A nanobody against the ubiquitin-like protein YukD

The target was YukD from Bacillales: MYIEVTVDLSHYDAEEFDLRLSDFHSIKKMIDIAWQARSISERQREGHWVRVVNKQTAFPGYLTLAECGITTGDRLEIL

The starting nanobody was: QVKLQQSGGGLVQPGGSLRLSCAASESISSAVAVGWYRQAPGNQRELVATILDDGRKKYADSVKGRFTISRDNAKNTVYLQMNNLEPGDTAVYYCNLVIKYSPFNIQRYWGQGTQVTVSS

This is the structural model for those sequences.
Amino acid sequence: MYIEVTVDLSHYDAEEFDLRLSDFHSIKKMIDIAWQARSISERQREGHWVRVVNKQTAFPGYLTLAECGITTGDRLEIL
Amino acid sequence: QVKLQQSGGGLVQPGGSLRLSCAASESISSAVAVGWYRQAPGNQRELVATILDDGRKKYADSVKGRFTISRDNAKNTVYLQMNNLEPGDTAVYYCNLVIKYSPFNIQRYWGQGTQVTVSS
Repeated sequence: MYIEVTVDLSHYDAEEFDLRLSDFHSIKKMIDIAWQARSISERQREGHWVRVVNKQTAFPGYLTLAECGITTGDRLEIL
Repeated sequence: QVKLQQSGGGLVQPGGSLRLSCAASESISSAVAVGWYRQAPGNQRELVATILDDGRKKYADSVKGRFTISRDNAKNTVYLQMNNLEPGDTAVYYCNLVIKYSPFNIQRYWGQGTQVTVSS
């Protein structure tokens, strides 16, 4: 299912953006998309963790967005 | 650690049905997710179906309407009912359990794998 999330890149000094993608993609894939979209040269941190800000929980990059219950309207802080 | 024991695979003709089972050595009722992945030769392991901690079920588009995931918390078992099987469903199926122990300690466990072959 396609969902729309806000990707918060403040830890990497990059502008946030809204992203529409399938929830069967991994968190790692979403982060890769963000790196490409914002041309981030800094390496991704170990584990590729994301905090779901509005739900106060975090998940590692090997999980799919679906497995984490991430859905439209969620704000994802890339750690 | 958690052990996952699978059963129920096999050889079936196109249009047939199989039911996969996966019994966990610990409770599955509070897991982040319980589900099924599959892997065909030469491909990456892909998510097929999952049940979230709030009971929502999610399916890959390729299996919607044909596959049904369910669980029995009293038996710590998750099931995959596979109907109207197609040759493209041929793969090794792995059950998967995701447990959160603390905010940054999430563990994923895999079953041993069960071969499903759909062939005329």

The site combined a strand carrying Thr57 to Phe59, neighbouring loops, and a helix bearing Glu67. That target glutamate was surrounded by the nanobody's Ala33, Tyr37, Leu47, Thr50 and Leu52, and paired with its Arg108, while CDR3 lay across the strand and target Trp49. Numbering is sequential along each chain and follows no antibody scheme. All structures and binding outcomes here were computed, and none was measured.

Round 1 put aspartate in place of Asn105 in CDR3, and the modelled interface deteriorated sharply. The asparagine had only grazed target Trp49, yet the variant could not be placed reliably. Added negative charge may have been unwelcome, but so light a contact did not explain the result. The starting design remained the current lead.

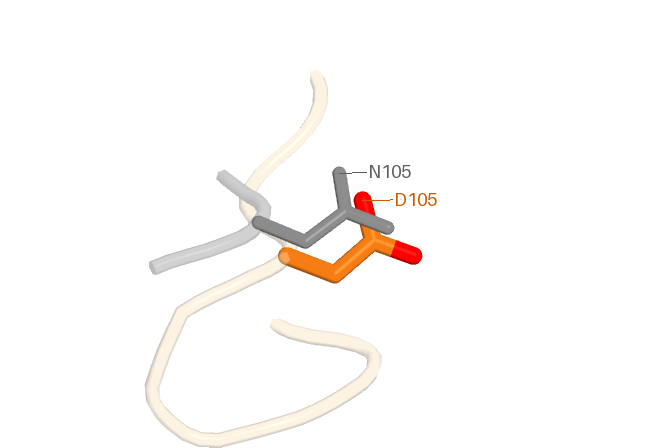
Aspartate in place of Asn105, overlaid on the earlier pose, with the old side chain gray and the new orange; target residues, blue in other close-ups, are too distant to appear. The close-ups each come from a single predicted structure, whose polar contacts are dashed; only those that persist from model to model count as bonds in the text.

With valine in place of Ile106 in CDR3, round 2 was predicted to bind better. The shorter side chain gave up target Phe59 but still rested on Trp49 and Pro60, and the backbone hydrogen bond to target Tyr62 survived. Binder Val32 now met Phe59, and binder Lys100 moved its hydrogen bond from target Thr57 to the backbone of Ala58. Trimming one carbon perhaps let the loop settle more comfortably. This became the current lead.

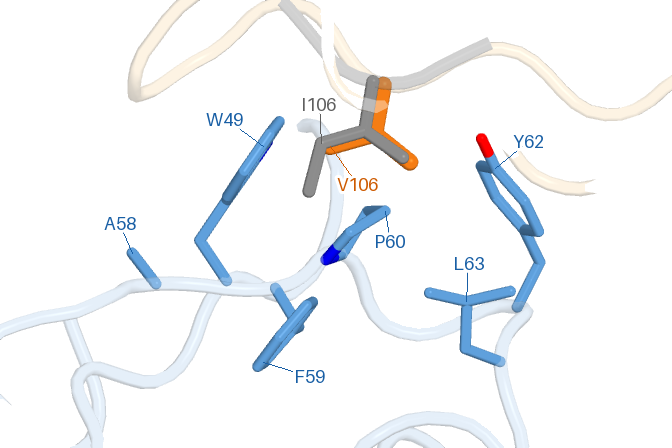
Valine in place of Ile106, with target Trp49, Phe59, Pro60 and Tyr62.

Round 3 combined valine in place of Leu52 with glycine in place of Tyr59, both in CDR2, and was predicted to be harmless. Valine still lay against target Glu67, and position 59 stayed at the fringe of target Phe24. Binder Arg56 gained a hydrogen bond to the backbone of target Gly69, without net benefit. Neither mutation was kept.

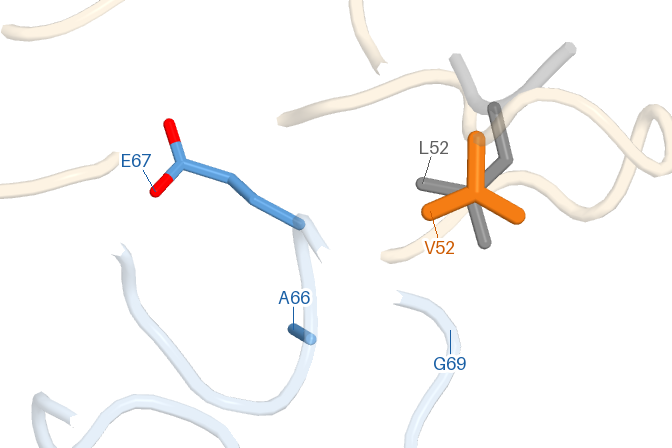
Valine in place of Leu52, with target Ala66, Glu67 and Gly69.

In round 4, glutamate in place of Lys100 and tryptophan in place of Phe104 made the modelled interaction much weaker. These CDR3 residues had respectively bonded to the backbone of target Ala58 and covered target Trp49, Ala58 and Leu79. No dependable pose emerged. Glutamate cannot donate lysine's hydrogen bond, a plausible cause, although the larger ring could also have contributed.

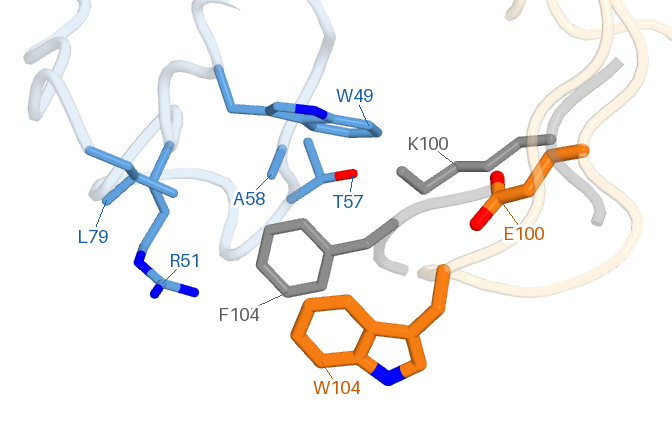
Glutamate in place of Lys100 and tryptophan in place of Phe104, overlaid on the earlier pose beside target Trp49, Thr57, Ala58 and Leu79.

Asparagine in place of Lys58 in CDR2 left the score essentially unchanged in round 5. The salt bridge to target Asp23 disappeared while contact with target Phe24 and Ala66 persisted, suggesting that the charge pair contributed little. The current lead kept its lysine.

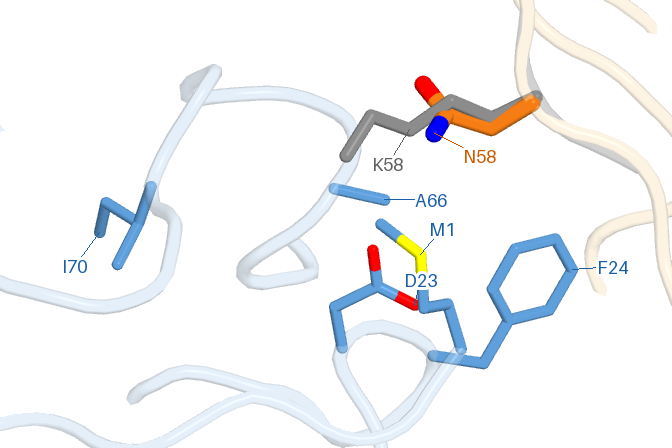
Asparagine in place of Lys58, with target Asp23, Phe24 and Ala66.

Round 6 tried valine in place of Lys100, which was far inferior by the score. Short and nonpolar, valine lost the hydrogen bond to target Ala58 and merely brushed Phe59. Binder Val32 and Leu47 also came away from target Phe59 and Thr64, respectively. The strand seemed to need a long hydrogen-bond donor opposite it.

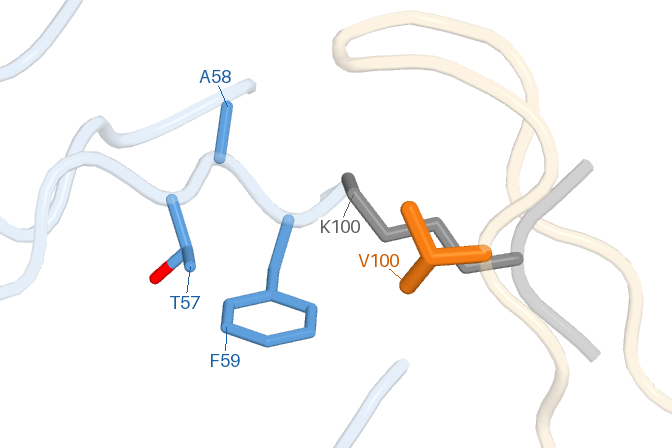
Valine in place of Lys100, with target Thr57, Ala58 and Phe59.

Round 7 brought arginine in place of Lys100 and leucine in place of Pro103, and the modelled interface improved. Arginine's branched tip bonded to both target Thr57 and the Ala58 backbone, where lysine had held only the latter. Leucine settled against those same residues, whereas proline had hardly reached the target. Binder Val32 lost its packing against target Phe59. Either CDR3 mutation could have supplied the gain, and both joined Val106 in the current lead.

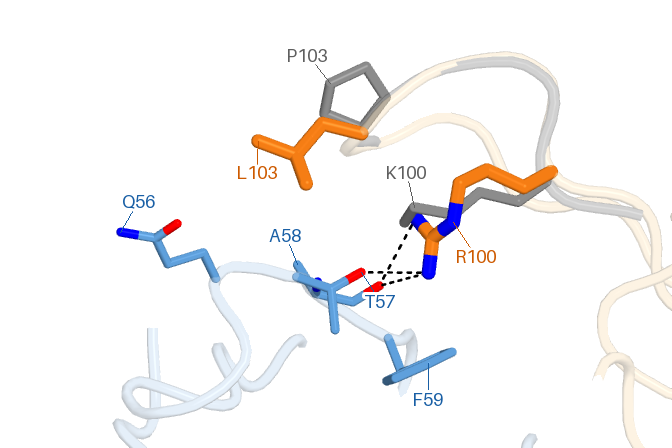
Arginine in place of Lys100 and leucine in place of Pro103, with target Gln56 to Phe59.

Lysine in place of Val98 in CDR3 was predicted to be harmful in round 8. Valine had touched target Leu63; lysine also reached Tyr62 and formed a salt bridge with Glu67. However, binder Arg108 lost its own bridge to that glutamate and its bond to the Tyr62 backbone, and binder Tyr37 lost packing against Glu67. The new charge apparently competed with a better existing arrangement.

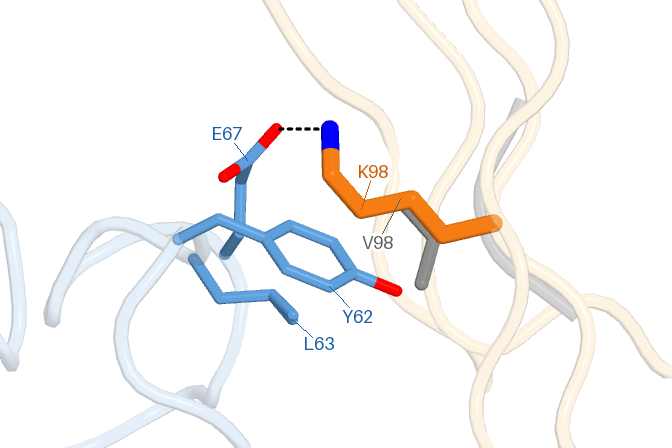
Lysine in place of Val98, with target Tyr62, Leu63 and Glu67.

Round 9, with methionine in place of Arg100 and glutamate in place of Gln107, was predicted to bind far worse. Methionine leaned on target Phe59 but replaced neither hydrogen bond to the strand, and binder Thr50 lost contact with target Glu67. Position 107 of CDR3 only skimmed target Tyr62 in either form. The missing bonds seemed the likelier cause, though the added acid was not tested alone.

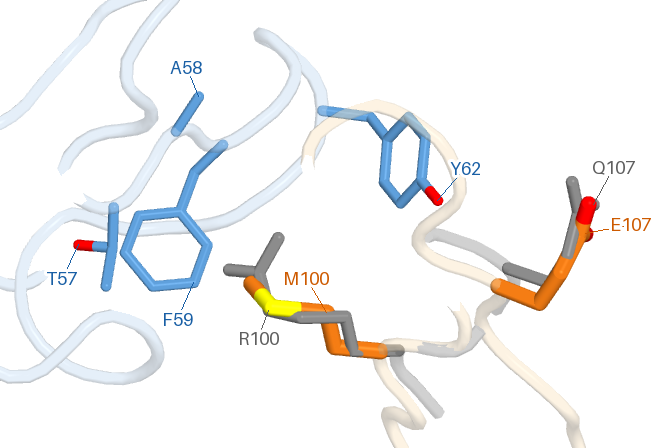
Methionine in place of Arg100 and glutamate in place of Gln107, with target Thr57, Ala58, Phe59 and Tyr62.

In round 10, histidine in place of Tyr59 and tyrosine in place of Phe104 left the modelled interaction about as strong as before. Position 59 remained marginal to target Phe24. The new tyrosine covered target Trp49, Ala58 and Leu79 as phenylalanine had, although binder Leu103 slipped off Ala58. The patch seemed to tolerate a hydroxyl, but neither mutation was carried forward.

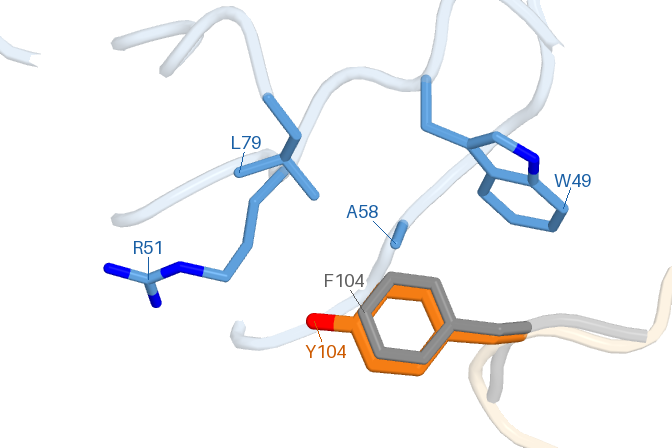
Tyrosine in place of Phe104, with target Trp49, Arg51, Ala58 and Leu79.

Round 11 paired asparagine in place of Asp54 with tryptophan in place of Phe104, and was inferior by the score. Position 54 in CDR2 made no lasting contact either way. Tryptophan kept phenylalanine's partners, but binder Leu103 left target Ala58 and binder Val106 left target Trp49, while binder Asn96 gained a hydrogen bond to target Glu67. The bulkier ring may have crowded its neighbours, though its effect was not isolated.

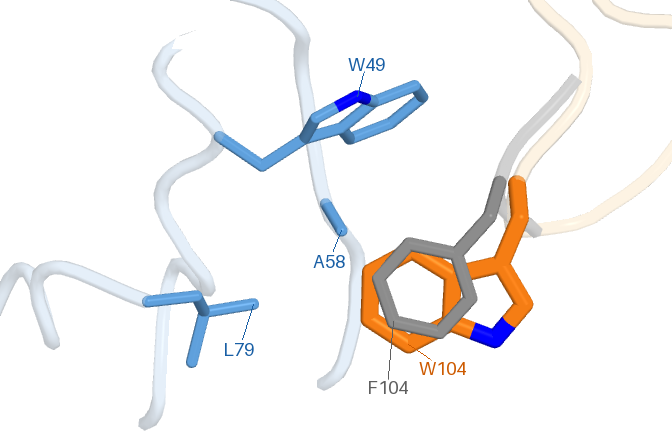
Tryptophan in place of Phe104, with target Trp49, Ala58 and Leu79.

With glycine in place of Arg100 in round 12, the modelled interface deteriorated greatly, and no convincing pose remained. Removing the side chain took away the donor to target Thr57 and Ala58, and may also have loosened CDR3.

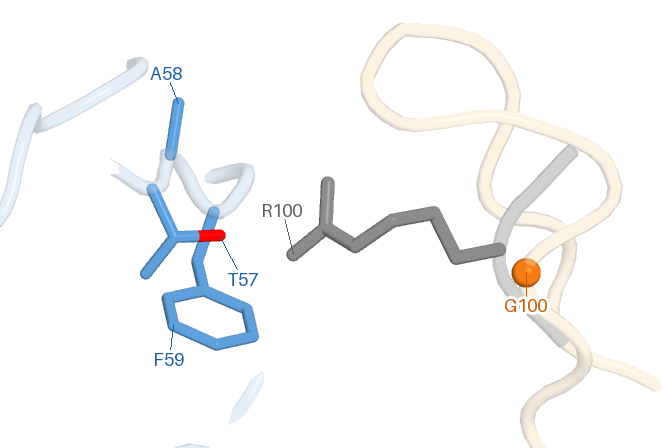
Glycine in place of Arg100, overlaid on the earlier pose beside target Thr57, Ala58 and Phe59.

Round 13 put phenylalanine in place of Leu52 and was predicted to be very harmful. Leucine had sat against target Glu67, and the variant had no trustworthy placement. Since the smaller valine had been tolerated in round 3, a rigid ring was probably too much beside the helix.

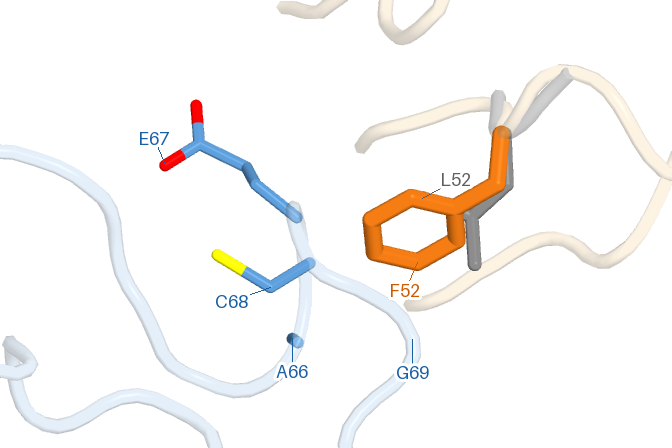
Phenylalanine in place of Leu52, overlaid on the earlier pose beside target Ala66 to Gly69.

Aspartate in place of Thr50 in CDR2, together with methionine in place of Leu103, made the modelled interaction far weaker in round 14. Threonine had touched target Glu67, and leucine target Thr57 and Ala58; the new contacts could not be established. Repulsion between aspartate and Glu67 was a reasonable guess, but methionine's share remained unknown.

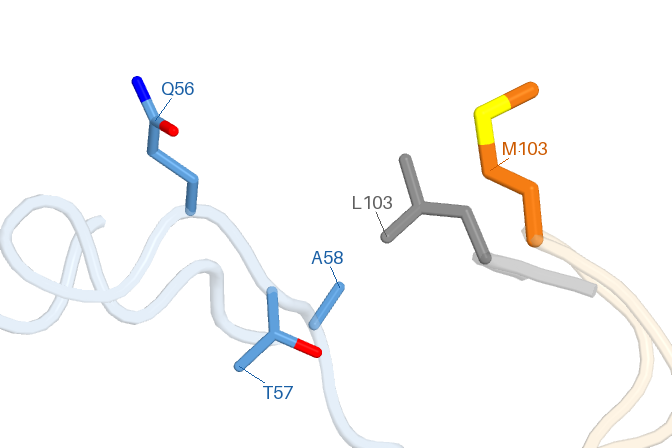
Methionine in place of Leu103, overlaid on the earlier pose beside target Gln56, Thr57 and Ala58.

Round 15 tested isoleucine in place of Arg100, and the design was predicted to bind much worse. Its pose was uncertain. As with valine and methionine, hydrophobic bulk appeared to be no substitute for hydrogen bonds to the target strand.

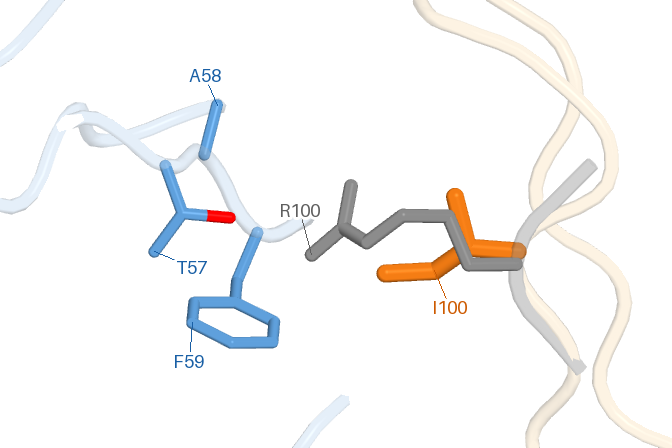
Isoleucine in place of Arg100, overlaid on the earlier pose beside target Thr57, Ala58 and Phe59.

In round 16, tryptophan in place of Val32 in CDR1 and leucine in place of Asn105 proved far inferior by the score. Valine had lightly touched target Phe59 and Glu67, and asparagine target Trp49. No reliable complex resulted. Tryptophan may not have fitted, or Asn105, also replaced in round 1, may have supported the loop's shape; the contacts could not decide this.

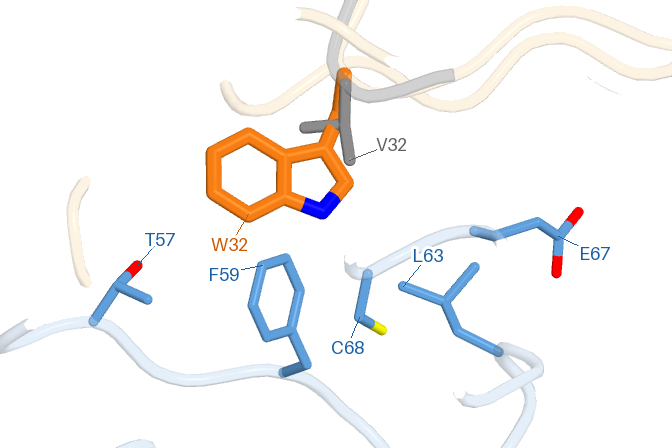
Tryptophan in place of Val32, overlaid on the earlier pose beside target Phe59, Leu63 and Glu67.

Round 17 introduced lysine in place of Arg108 in CDR3, and the modelled interface deteriorated severely. Arginine had lain against target Tyr62, bonded to its backbone and paired with target Glu67. Lysine kept the charge but gave no settled pose, suggesting that the flat guanidinium group and its several donors mattered.

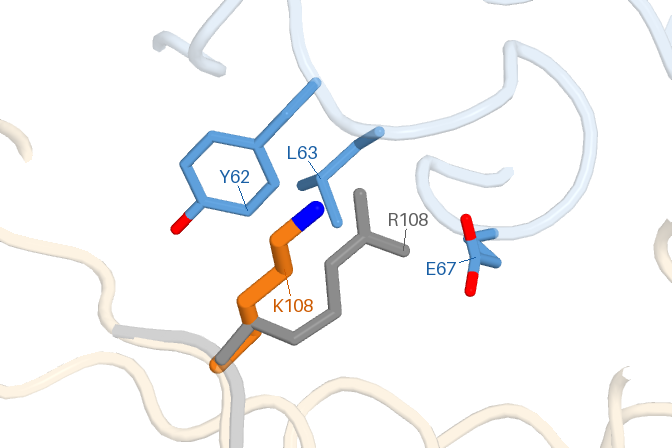
Lysine in place of Arg108, overlaid on the earlier pose beside target Tyr62, Leu63 and Glu67.

Glycine in place of Asp53 in CDR2 was predicted to be helpful in round 18 and entered the current lead. Neither residue made a persistent contact with the target, so the contacts offered no explanation. Greater backbone freedom or the removal of a negative charge might have helped.

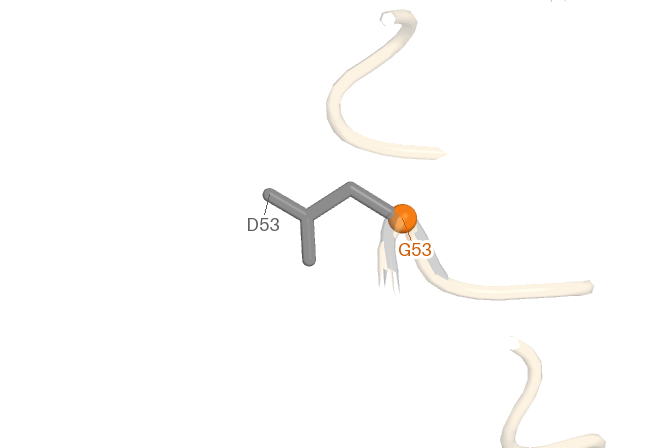
Glycine in place of Asp53, with no target residue near enough to be drawn.

The best design carried Gly53, Arg100, Leu103 and Val106, and was predicted to bind far better than the start, with a confidently modelled interface: QVKLQQSGGGLVQPGGSLRLSCAASESISSAVAVGWYRQAPGNQRELVATILGDGRKKYADSVKGRFTISRDNAKNTVYLQMNNLEPGDTAVYYCNLVIRYSLFNVQRYWGQGTQVTVSS

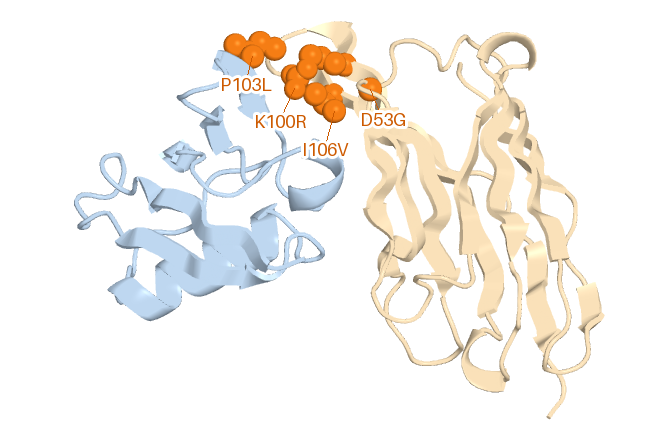
The whole final complex, with the target pale blue, the binder pale orange and the side chains that differ from the start as orange spheres.

Overall, the predictions favored a long, positively charged donor at binder position 100, facing target Thr57 and Ala58, and arginine at 108 against target Tyr62, although its salt bridge to Glu67 was not seen in the final model. Between them, they favored leucine at 103 alongside Arg100, phenylalanine or tyrosine at 104 over target Trp49 and Leu79, and a compact valine at 106. Around target Glu67, the best model retained binder Ala33, Tyr37, Leu47, Thr50 and Leu52, followed by glycine at 53, while binder positions 58 and 59 were forgiving. The predictions argued against nonpolar residues or glycine at 100, an aromatic ring at 52, lysine at 98 or 108, and aspartate at 105. Acids at 50 or 100 and tryptophan at 32 or 104 also looked unfavorable, though only in paired mutations.